# Swapping antibody residues against an SGNH/GDSL hydrolase

The target is an SGNH/GDSL hydrolase family protein from Paraburkholderia terrae.

Target sequence: MRSEFRVLFVGNSYTTRNDMPTMLARLLEAGIPDMQVKVDVLAFGGASLAAHWNRGEVQKRLAAQKWNAVVLQDQSTRPLRALKSMQEHVRRFVDEIQISGAKPYLYMTWARKNDPASQANIVTAFQGLAKVTGARVIPVGLA

Starting antibody Fv, numbered sequentially along each chain: VH: EVQLVESGGGLVKPGGSLKLSCAASGFTFSEYLMSWVRQTPEKRLELVAHISSMGLMTYYPDTVKGRFTISRDNAKNTLYLQMSSLKSEDTAMYYCTRTDLGIRGFDYWGQGTTLTVSS VL: DIVMTQSHKFMSTSVGDRVSITCKASQDVEDDLAWYQQRPGQSPKLLIYSASNRFTGVPDRFTGSGSGTDFTFTISSVQAEDLAVYYCQQYYSHPDTFGGGTKLEIK

Co-folded model of the target and the binder:
């Protein structure tokens, strides 16, 4: 019987419709051959991490059960347009996640099709967030 | 200058209770994870508790879970440890500690306050 | 719990010598490893975090290395004020755990 690896994905409904949690589960199971990966999603349309923090549901989920990993996805424009607020909310969530015993991850977003030149700035923003918060960045672009 | 000053230690009988305090200054207290770490008479260092910067999550090792409560008052820049059902093995120097998330080690420690649990 | 083992409880050295203190984790802790110095009568002070990064204000003679399960703390040229107990600590997994300490004596 396979051991269970529980992941909470905190994001928005657009990402859920693109089947990203299923792809993440497959990637993780390939790296952990005797584990069943279960990904629970907490998302709503256009959600930023600030909005998630203010709703309080992530904090409730962290308190209600044990998680192995928590993946944080901010709204896709926030790394470029609201980095200070993004950094503060990532810090708050990583703080809670680490106390809960889970490993915190940042889901790196990619440049929108109408602004592909911004990808380098997005990478720089996520690398900086990883340094100051201790979270690891999950590279996007596996598809 | 970061300062952490513990107080409230003393001599307590087994089964008794005591509350420790830690006054913090020189940094924005509400932005930091805080912890209690103790050093036994044998000089072993042991985690006692963690509390998140906003006070929403706590962690306790099994040795103290259910007997100790960590809390904080961010308006007063003060960390607390409420201890109950004290045992002789709780005898130690208790340190208030701070953690920067980018570092994750305990980057600043207070001078400590001593708890002795003895008949 | 992850057990952190410092195999030497005591080490003797002389001013100017190079000394290395080892720490072994019972499981892979990646680089989530810190080193602390505790001088007599003082509280611990952070020296090294993330296995190899010096904390602010820590002199260059203090270095850390290793990853996974095997870690080394080195003082390149011991000074008299380095008389202390040195602790490793993992923060990879709860509970955070410390090694038993290595007391450095200067002779």
């Amino acid at each position: 019987m396979r051991s269970e690896f529980r992941v909470l994905f905190v994001g928005n409904s657009y990402t859920t419709r693109n089947d990203m949690p299923t792809m993440l589960a497959r990637l993780l199971e390939a790296g952990i051959p005797d584990m069943q990966v279960k990904v629970d999603v907490l998302a709503f349309g256009g959600a930023s991490l600030a909005a998630h923090w203010n709703r309080g549901e992530v904090q409730k989920r962290l308190a209600a059960q044990k998680w192995n990993a928590v993946v944080l996805q901010d709204q896709s424009t926030r790394p470029l347009r609201a980095l200070k607020s993004m950094q503060e909310h990532v810090r708050r969530f990583v703080d809670e996640i680490q106390i809960s015993g889970a490993k915190p991850y940042l889901y790196m977003t990619w440049a929108r099709k109408n602004d592909p030149a911004s990808q380098a700035n997005i990478v720089t923003a996520f690398q900086g967030l990883a340094k100051v918060t201790g979270a690891r960045v999950i590279p996007v672009g596996l598809a | 200058e970061v300062q952490l000053v513990e107080s409230g230690g003393g001599l307590v009988k087994p089964g008794g209770s005591l509350k420790l305090s830690c006054a913090a200054s020189g940094f924005t207290f509400s932005e930091y994870l805080m912890s209690w770490v103790r050093q036994t008479p044998e000089k072993r260092l042991e985690l006692v508790a963690h509390i998140s910067s906003m006070g929403l999550m706590t962690y306790y090792p099994d040795t103290v879970k259910g007997r100790f409560t960590i809390s904080r008052d961010n308006a007063k820049n003060t960390l607390y440890l409420q201890m109950s059902s004290l045992k002789s093995e709780d005898t130690a120097m208790y340190y208030c500690t701070r953690t920067d998330l980018g570092i994750r080690g305990f980057d600043y420690w207070g001078q400590g306050t001593t708890l002795t649990v003895s008949s | 719990d992850i057990v952190m083992t410092q195999s030497h409880k005591f080490m003797s050295t002389s001013v100017g010598d190079r000394v290395s203190i080892t720490c072994k984790a019972s499981q892979d802790v990646e680089d989530d490893l810190a080193w602390y110095q505790q001088r007599p009568g003082q509280s611990p002070k952070l020296l090294i975090y993330s296995a190899s990064n010096r904390f602010t204000g820590v002199p260059d003679r203090f270095t850390g290395s290793g990853s996974g399960t095997d870690f080394t703390f080195t003082i390149s040229s011991v000074q008299a004020e380095d008389l202390a107990v040195y602790y490793c600590q993992q923060y990879y997994s709860h509970p955070d755990t410390f090694g038993g300490g290595t007391k450095l004596e200067i002779k």

All structures and effects described here are computational predictions of the interface, not measurements.

## Round 1: VH E31M, H50Y, R104Q and VL E30W

VH Glu31 contacts target Arg91, VH His50 rests against target Ile99, VH Arg104 grazes target Gln98, and VL Glu30 forms a salt bridge with target Arg136. What happens when all four change?

The result is a large predicted loss, with no reliable binding pose. Tryptophan cannot keep the salt bridge, which may contribute, but no swap is tested alone.

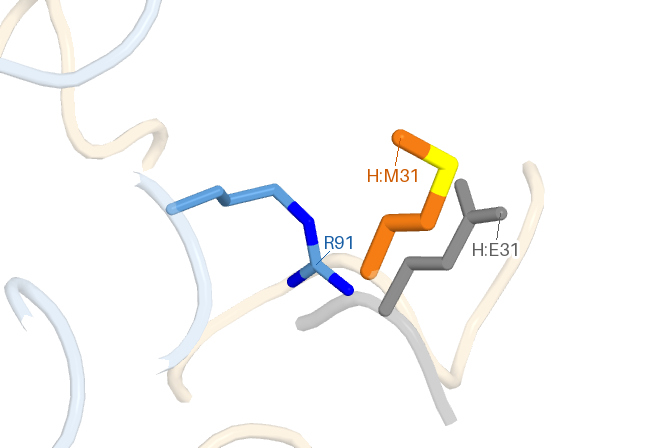
VH E31M beside target Arg91, with the old side chain gray, the new one orange and target residues blue. Dashes in these pictures mark polar contacts in a single prediction; the text goes by what most predictions agree on, which may be fewer bonds.

## Round 2: VH S52Y and VL H94S

VH Ser52 hydrogen-bonds to target Glu96, and VL His94 to the backbone of target Gln98 and Ile99. Can tyrosine and serine take over?

The prediction is a large loss, and the pose becomes uncertain. Tyrosine may be too bulky to sit so close to the target helix, while serine may fall short of the backbone.

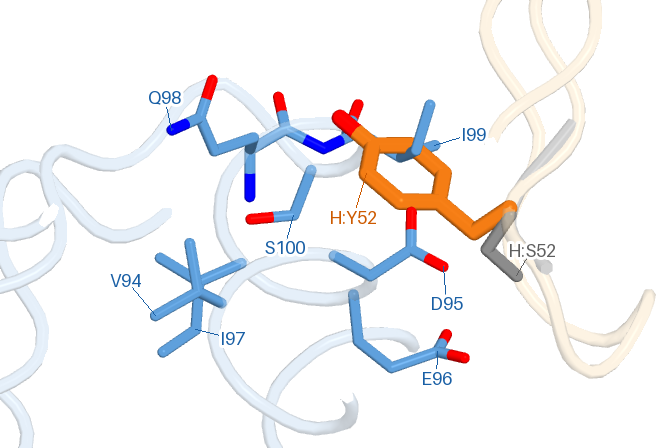
VH S52Y laid onto the earlier pose, near target Asp95, Glu96 and Ile99.

## Round 3: VL H94Y

How does tyrosine compare with VL His94 as a partner for the backbone of target Gln98 and Ile99?

It brings a predicted loss. Tyrosine lies against both residues and still bonds to Gln98, but the hydrogen bond to Ile99 disappears. That bond may be worth more than the added packing.

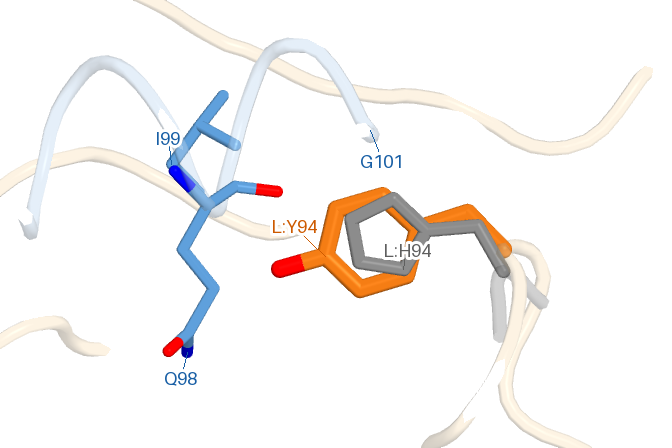
VL H94Y near target Gln98, Ile99 and Gly101.

## Round 4: VH S52E, S53D, L56G and VL S93G

VH Ser52 bonds to target Glu96, and VH Ser53 to target Arg91 and Asp95. VH Leu56 leans on target Trp53 and Glu96, while VL Ser93 brushes target Lys103. How do two acids and two glycines fare?

They give a large predicted loss and no dependable pose. One plausible cause is repulsion between the new carboxylates and target Asp95 and Glu96.

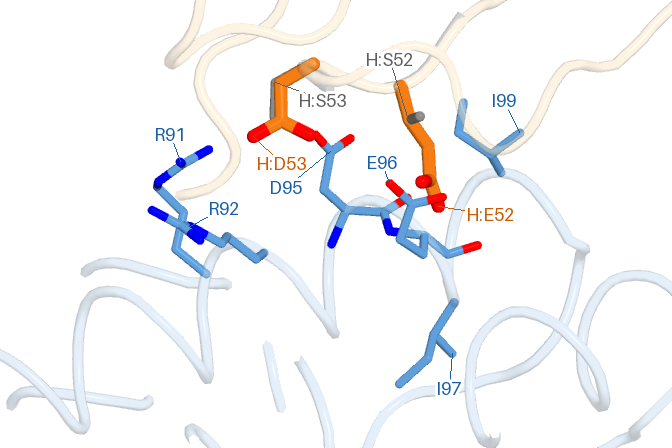
VH S53D and S52E laid onto the earlier pose, near target Arg91, Asp95 and Glu96.

## Round 5: VH S52N, M57Q, R104S and VL Y92W

Besides VH Ser52's bond to target Glu96 and VH Arg104's faint contact with target Gln98, these swaps involve VH Met57, which nestles against target Ala63, Glu96, Ile99 and Ser100, and VL Tyr92, which lies along target Lys103. Does the interface accept them?

A large predicted loss follows, without a trustworthy pose. Glutamine may suit Met57's partly nonpolar site poorly, though any of the four could be responsible.

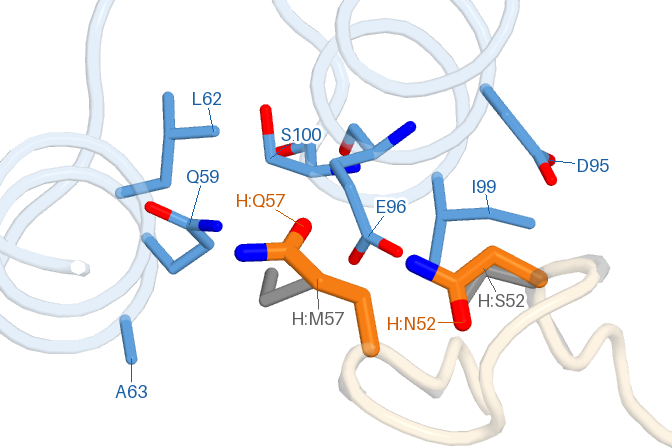
VH M57Q and S52N laid onto the earlier pose, near target Ala63, Glu96, Ile99 and Ser100.

## Round 6: VL H94A

What if VL His94, bonded to the backbone of target Gln98 and Ile99, shrinks to a methyl group?

This is a predicted loss. Alanine makes no lasting target contact, and VH Met57 also loses touch with target Ala63. Together with round 3, this suggests that the bond to Ile99 is useful.

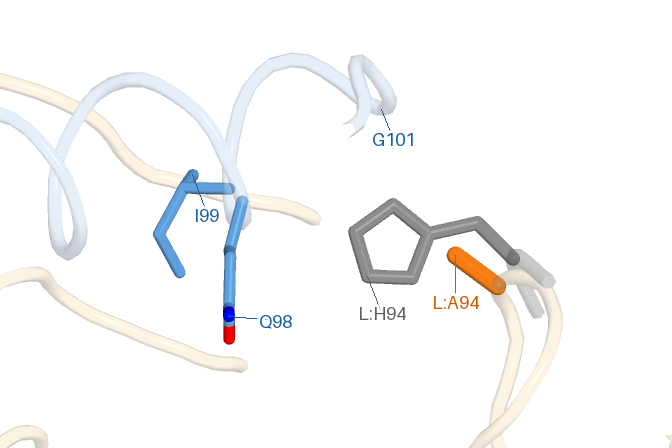
VL H94A near target Gln98, Ile99 and Gly101.

## Round 7: VH E31R, L101S and VL F55Y, H94A

VH Glu31 touches target Arg91, and VH Leu101 sits among target Arg91, Val94, Asp95 and Thr133. VL Phe55 has no regular partner, while VL His94 bonds to the target backbone. What is the combined effect?

The prediction is essentially unchanged, so the starting design remains the running best. VH Arg31 keeps the old contacts, VH Ser101 trades packing for a hydrogen bond to target Thr133's backbone, and neither new VL residue engages the target. Since VL H94A alone was a loss, the other swaps apparently compensate, though which does so is unclear.

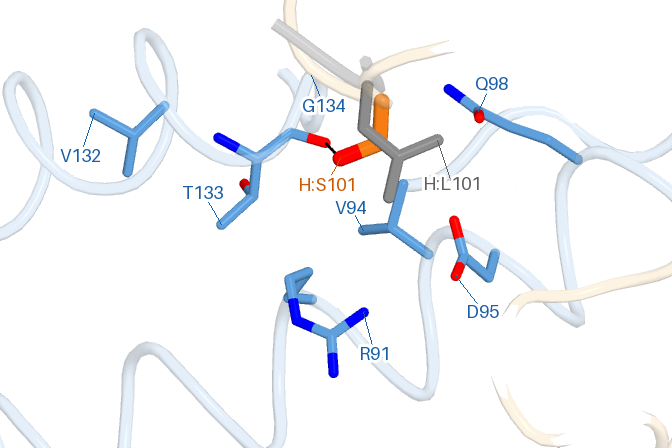
VH L101S near target Val94, Asp95 and Thr133.

## Round 8: VH L101F

How does an aromatic ring fare in VH Leu101's place among target Arg91, Val94, Asp95 and Thr133?

This single swap causes a large predicted loss and leaves the pose unresolved. The niche between target helices probably cannot accommodate a broad, rigid ring.

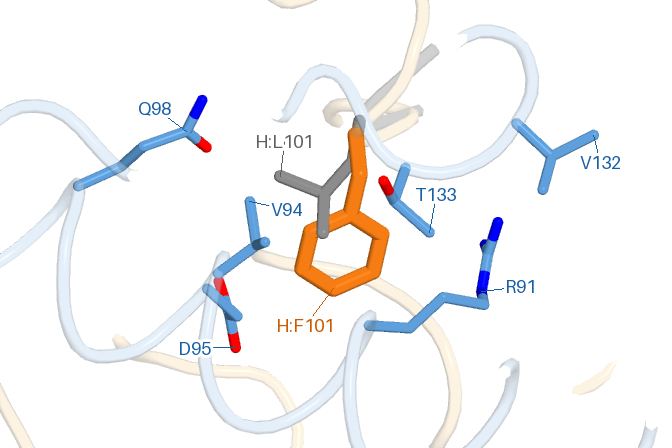
VH L101F near target Arg91, Val94, Asp95 and Thr133.

## Round 9: VH L56S

VH Leu56 rests on target Trp53 and Glu96. What does a small polar residue do here?

It yields a predicted gain and becomes part of the running best. Serine hydrogen-bonds to Glu96, and a hydroxyl likely suits that carboxylate better than a hydrocarbon does. The gain comes even though VH Met57 loses its backbone bond to Glu96 and VH Arg104 now lies near the similarly charged target Lys103.

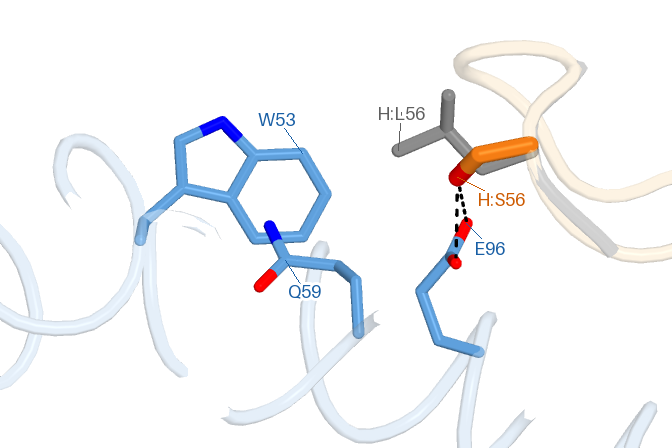
VH L56S near target Trp53, Gln59 and Glu96.

## Round 10: VH L33I, I51F, S53N, S56K

VH Leu33 presses on target Ile99, which VH Ile51 only skims. VH Ser53 bonds to target Arg91 and Asp95, and VH Ser56 to target Glu96. Where do these four swaps lead?

They lead to a large predicted loss, with no settled pose. Lysine could in principle pair with Glu96, but enlarging both serines may disturb their short-range bonds.

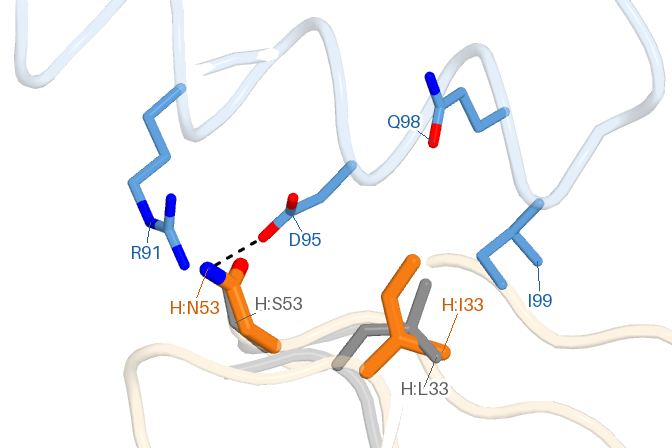
VH S53N and L33I near target Arg91, Asp95 and Ile99.

## Round 11: VH I51F, S52G, S53K, L101Y

VH Ile51 skims target Ile99, VH Ser52 and Ser53 bond to target Glu96, Arg91 and Asp95, and VH Leu101 fills the niche by target Val94 and Thr133. How does this set compare?

Here the predicted loss is large and the pose unreliable. Tyrosine may crowd the niche as phenylalanine seemed to, but both serine hydroxyls are gone too.

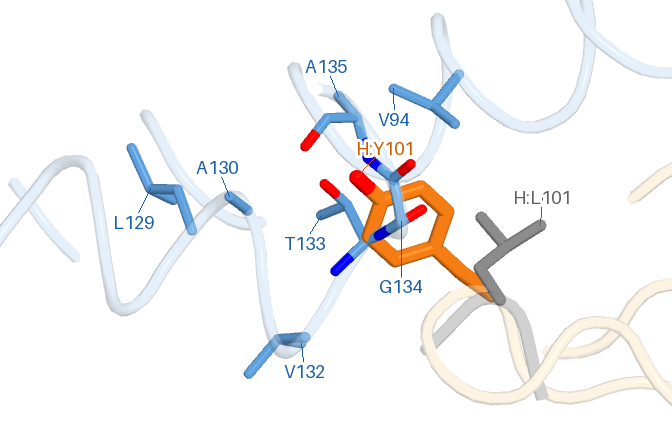
VH L101Y laid onto the earlier pose, near target Val94, Val132 and Thr133.

## Round 12: VH S53K, R104A

VH Ser53 bridges target Arg91 and Asp95. VH Arg104 now bonds to and lies against target Gln98, near target Lys103. What comes of adding one positive charge and removing another?

The outcome is a large predicted loss, with no convincing pose. Serine can both donate and accept hydrogen bonds, whereas lysine only donates and could repel Arg91. Losing the Gln98 contact may also matter.

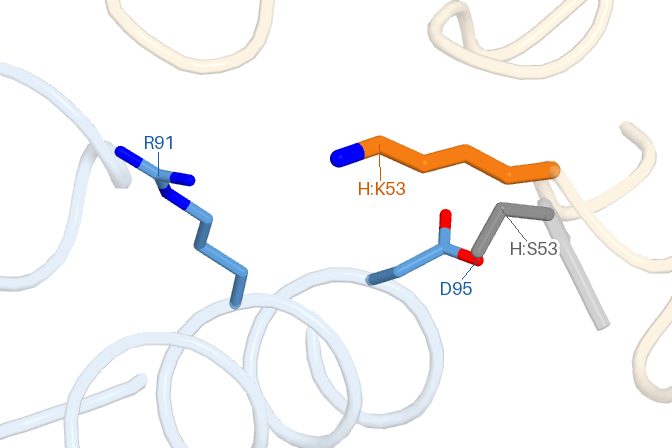
VH S53K near target Arg91 and Asp95.

## Round 13: VH L33Q, H50P

VH Leu33 and His50 both pack against target Ile99. What do glutamine and proline make of this spot?

The pair delivers a predicted gain and joins VH L56S in the running best. Both still touch Ile99, and VH Gln33 adds a hydrogen bond to target Asp95. VH Arg104's close approach to target Lys103 disappears, as does VH Met57's contact with target Ala63. The new bond and eased repulsion are plausible reasons, but neither swap earns individual credit.

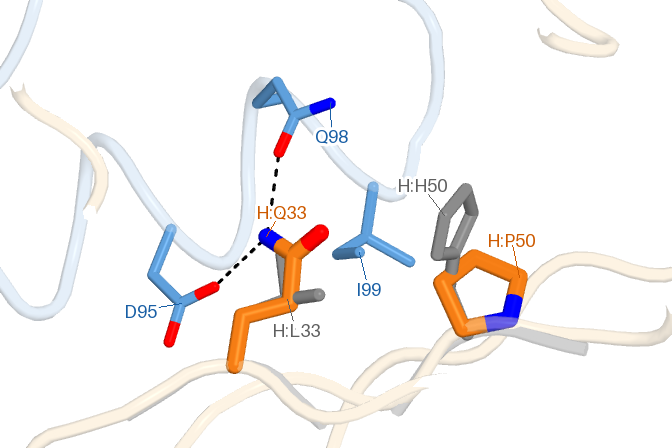
VH L33Q and H50P near target Asp95, Gln98 and Ile99.

## Round 14: VH S30H, L101M and VL D31Q, H94N

VH Ser30 grazes target Arg91, and VH Leu101 contacts target Val94, Asp95 and Thr133. VL Asp31 has no consistent partner, while VL His94 touches target Ile99 and bonds to the backbone there and at Gln98. How do these swaps add up?

They produce a predicted gain, and all are kept. VH Met101 retains leucine's contacts and reaches target Gln98, perhaps because a flexible chain fits the niche well. VL Asn94 preserves only the backbone bond to Ile99. VH His30 and VL Gln31 remain peripheral, and VH Glu31 stops packing against target Arg91. The gain belongs to the group.

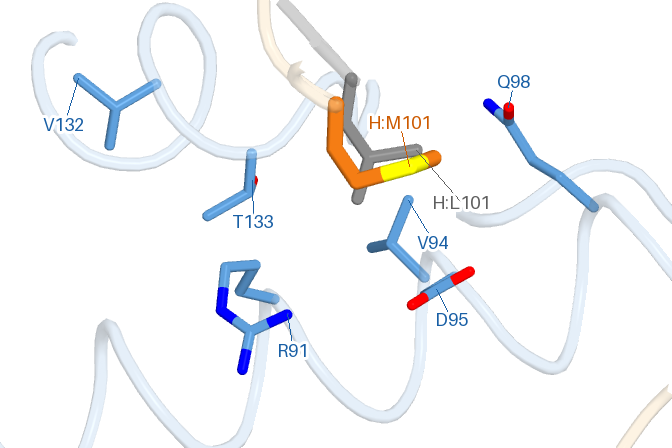
VH L101M near target Val94, Asp95, Gln98 and Thr133.

## What this target wants

The best design carries VH S30H, L33Q, H50P, L56S and L101M with VL D31Q and H94N, for a large predicted gain over the start and a confidently modelled interface.

Final sequences: VH: EVQLVESGGGLVKPGGSLKLSCAASGFTFHEYQMSWVRQTPEKRLELVAPISSMGSMTYYPDTVKGRFTISRDNAKNTLYLQMSSLKSEDTAMYYCTRTDMGIRGFDYWGQGTTLTVSS VL: DIVMTQSHKFMSTSVGDRVSITCKASQDVEQDLAWYQQRPGQSPKLLIYSASNRFTGVPDRFTGSGSGTDFTFTISSVQAEDLAVYYCQQYYSNPDTFGGGTKLEIK

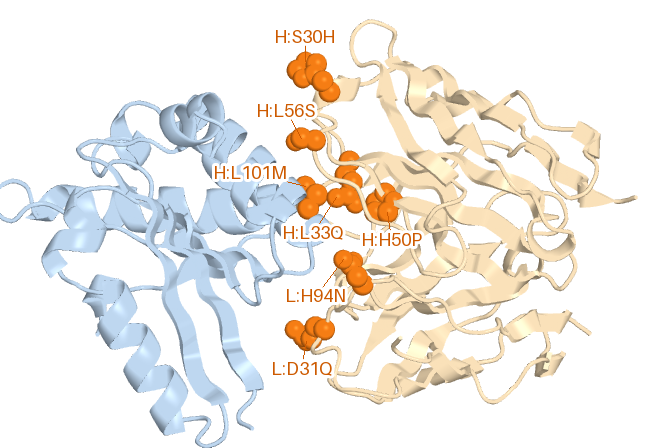
The final complex, with the target pale blue, the binder pale orange and side chains that differ from the start as orange spheres.

The predictions favor neutral hydrogen-bonding side chains along the target helix bearing Arg91, Asp95 and Glu96: serines at VH 52, 53 and 56, and glutamine at VH 33. Around them, VH Pro50 and Met57 cover target Ile99, and VH Met54 meets target Trp53 and Arg92.

At VH 101, they favor a nonaromatic side chain such as methionine or leucine, beside the backbone bond from VH Gly102 to target Val132. At VL 94, they favor asparagine or histidine, which can bond to target Ile99's backbone. The VL Glu30 salt bridge to target Arg136 and VL Tyr92's hold on target Lys103 persist, though neither was tested alone.

The predictions disfavor aromatic rings at VH 101, and tyrosine or alanine as lone swaps at VL 94. Replacing VH Ser52 or Ser53 also looks risky: every such variant brought a large predicted loss, although always alongside other swaps.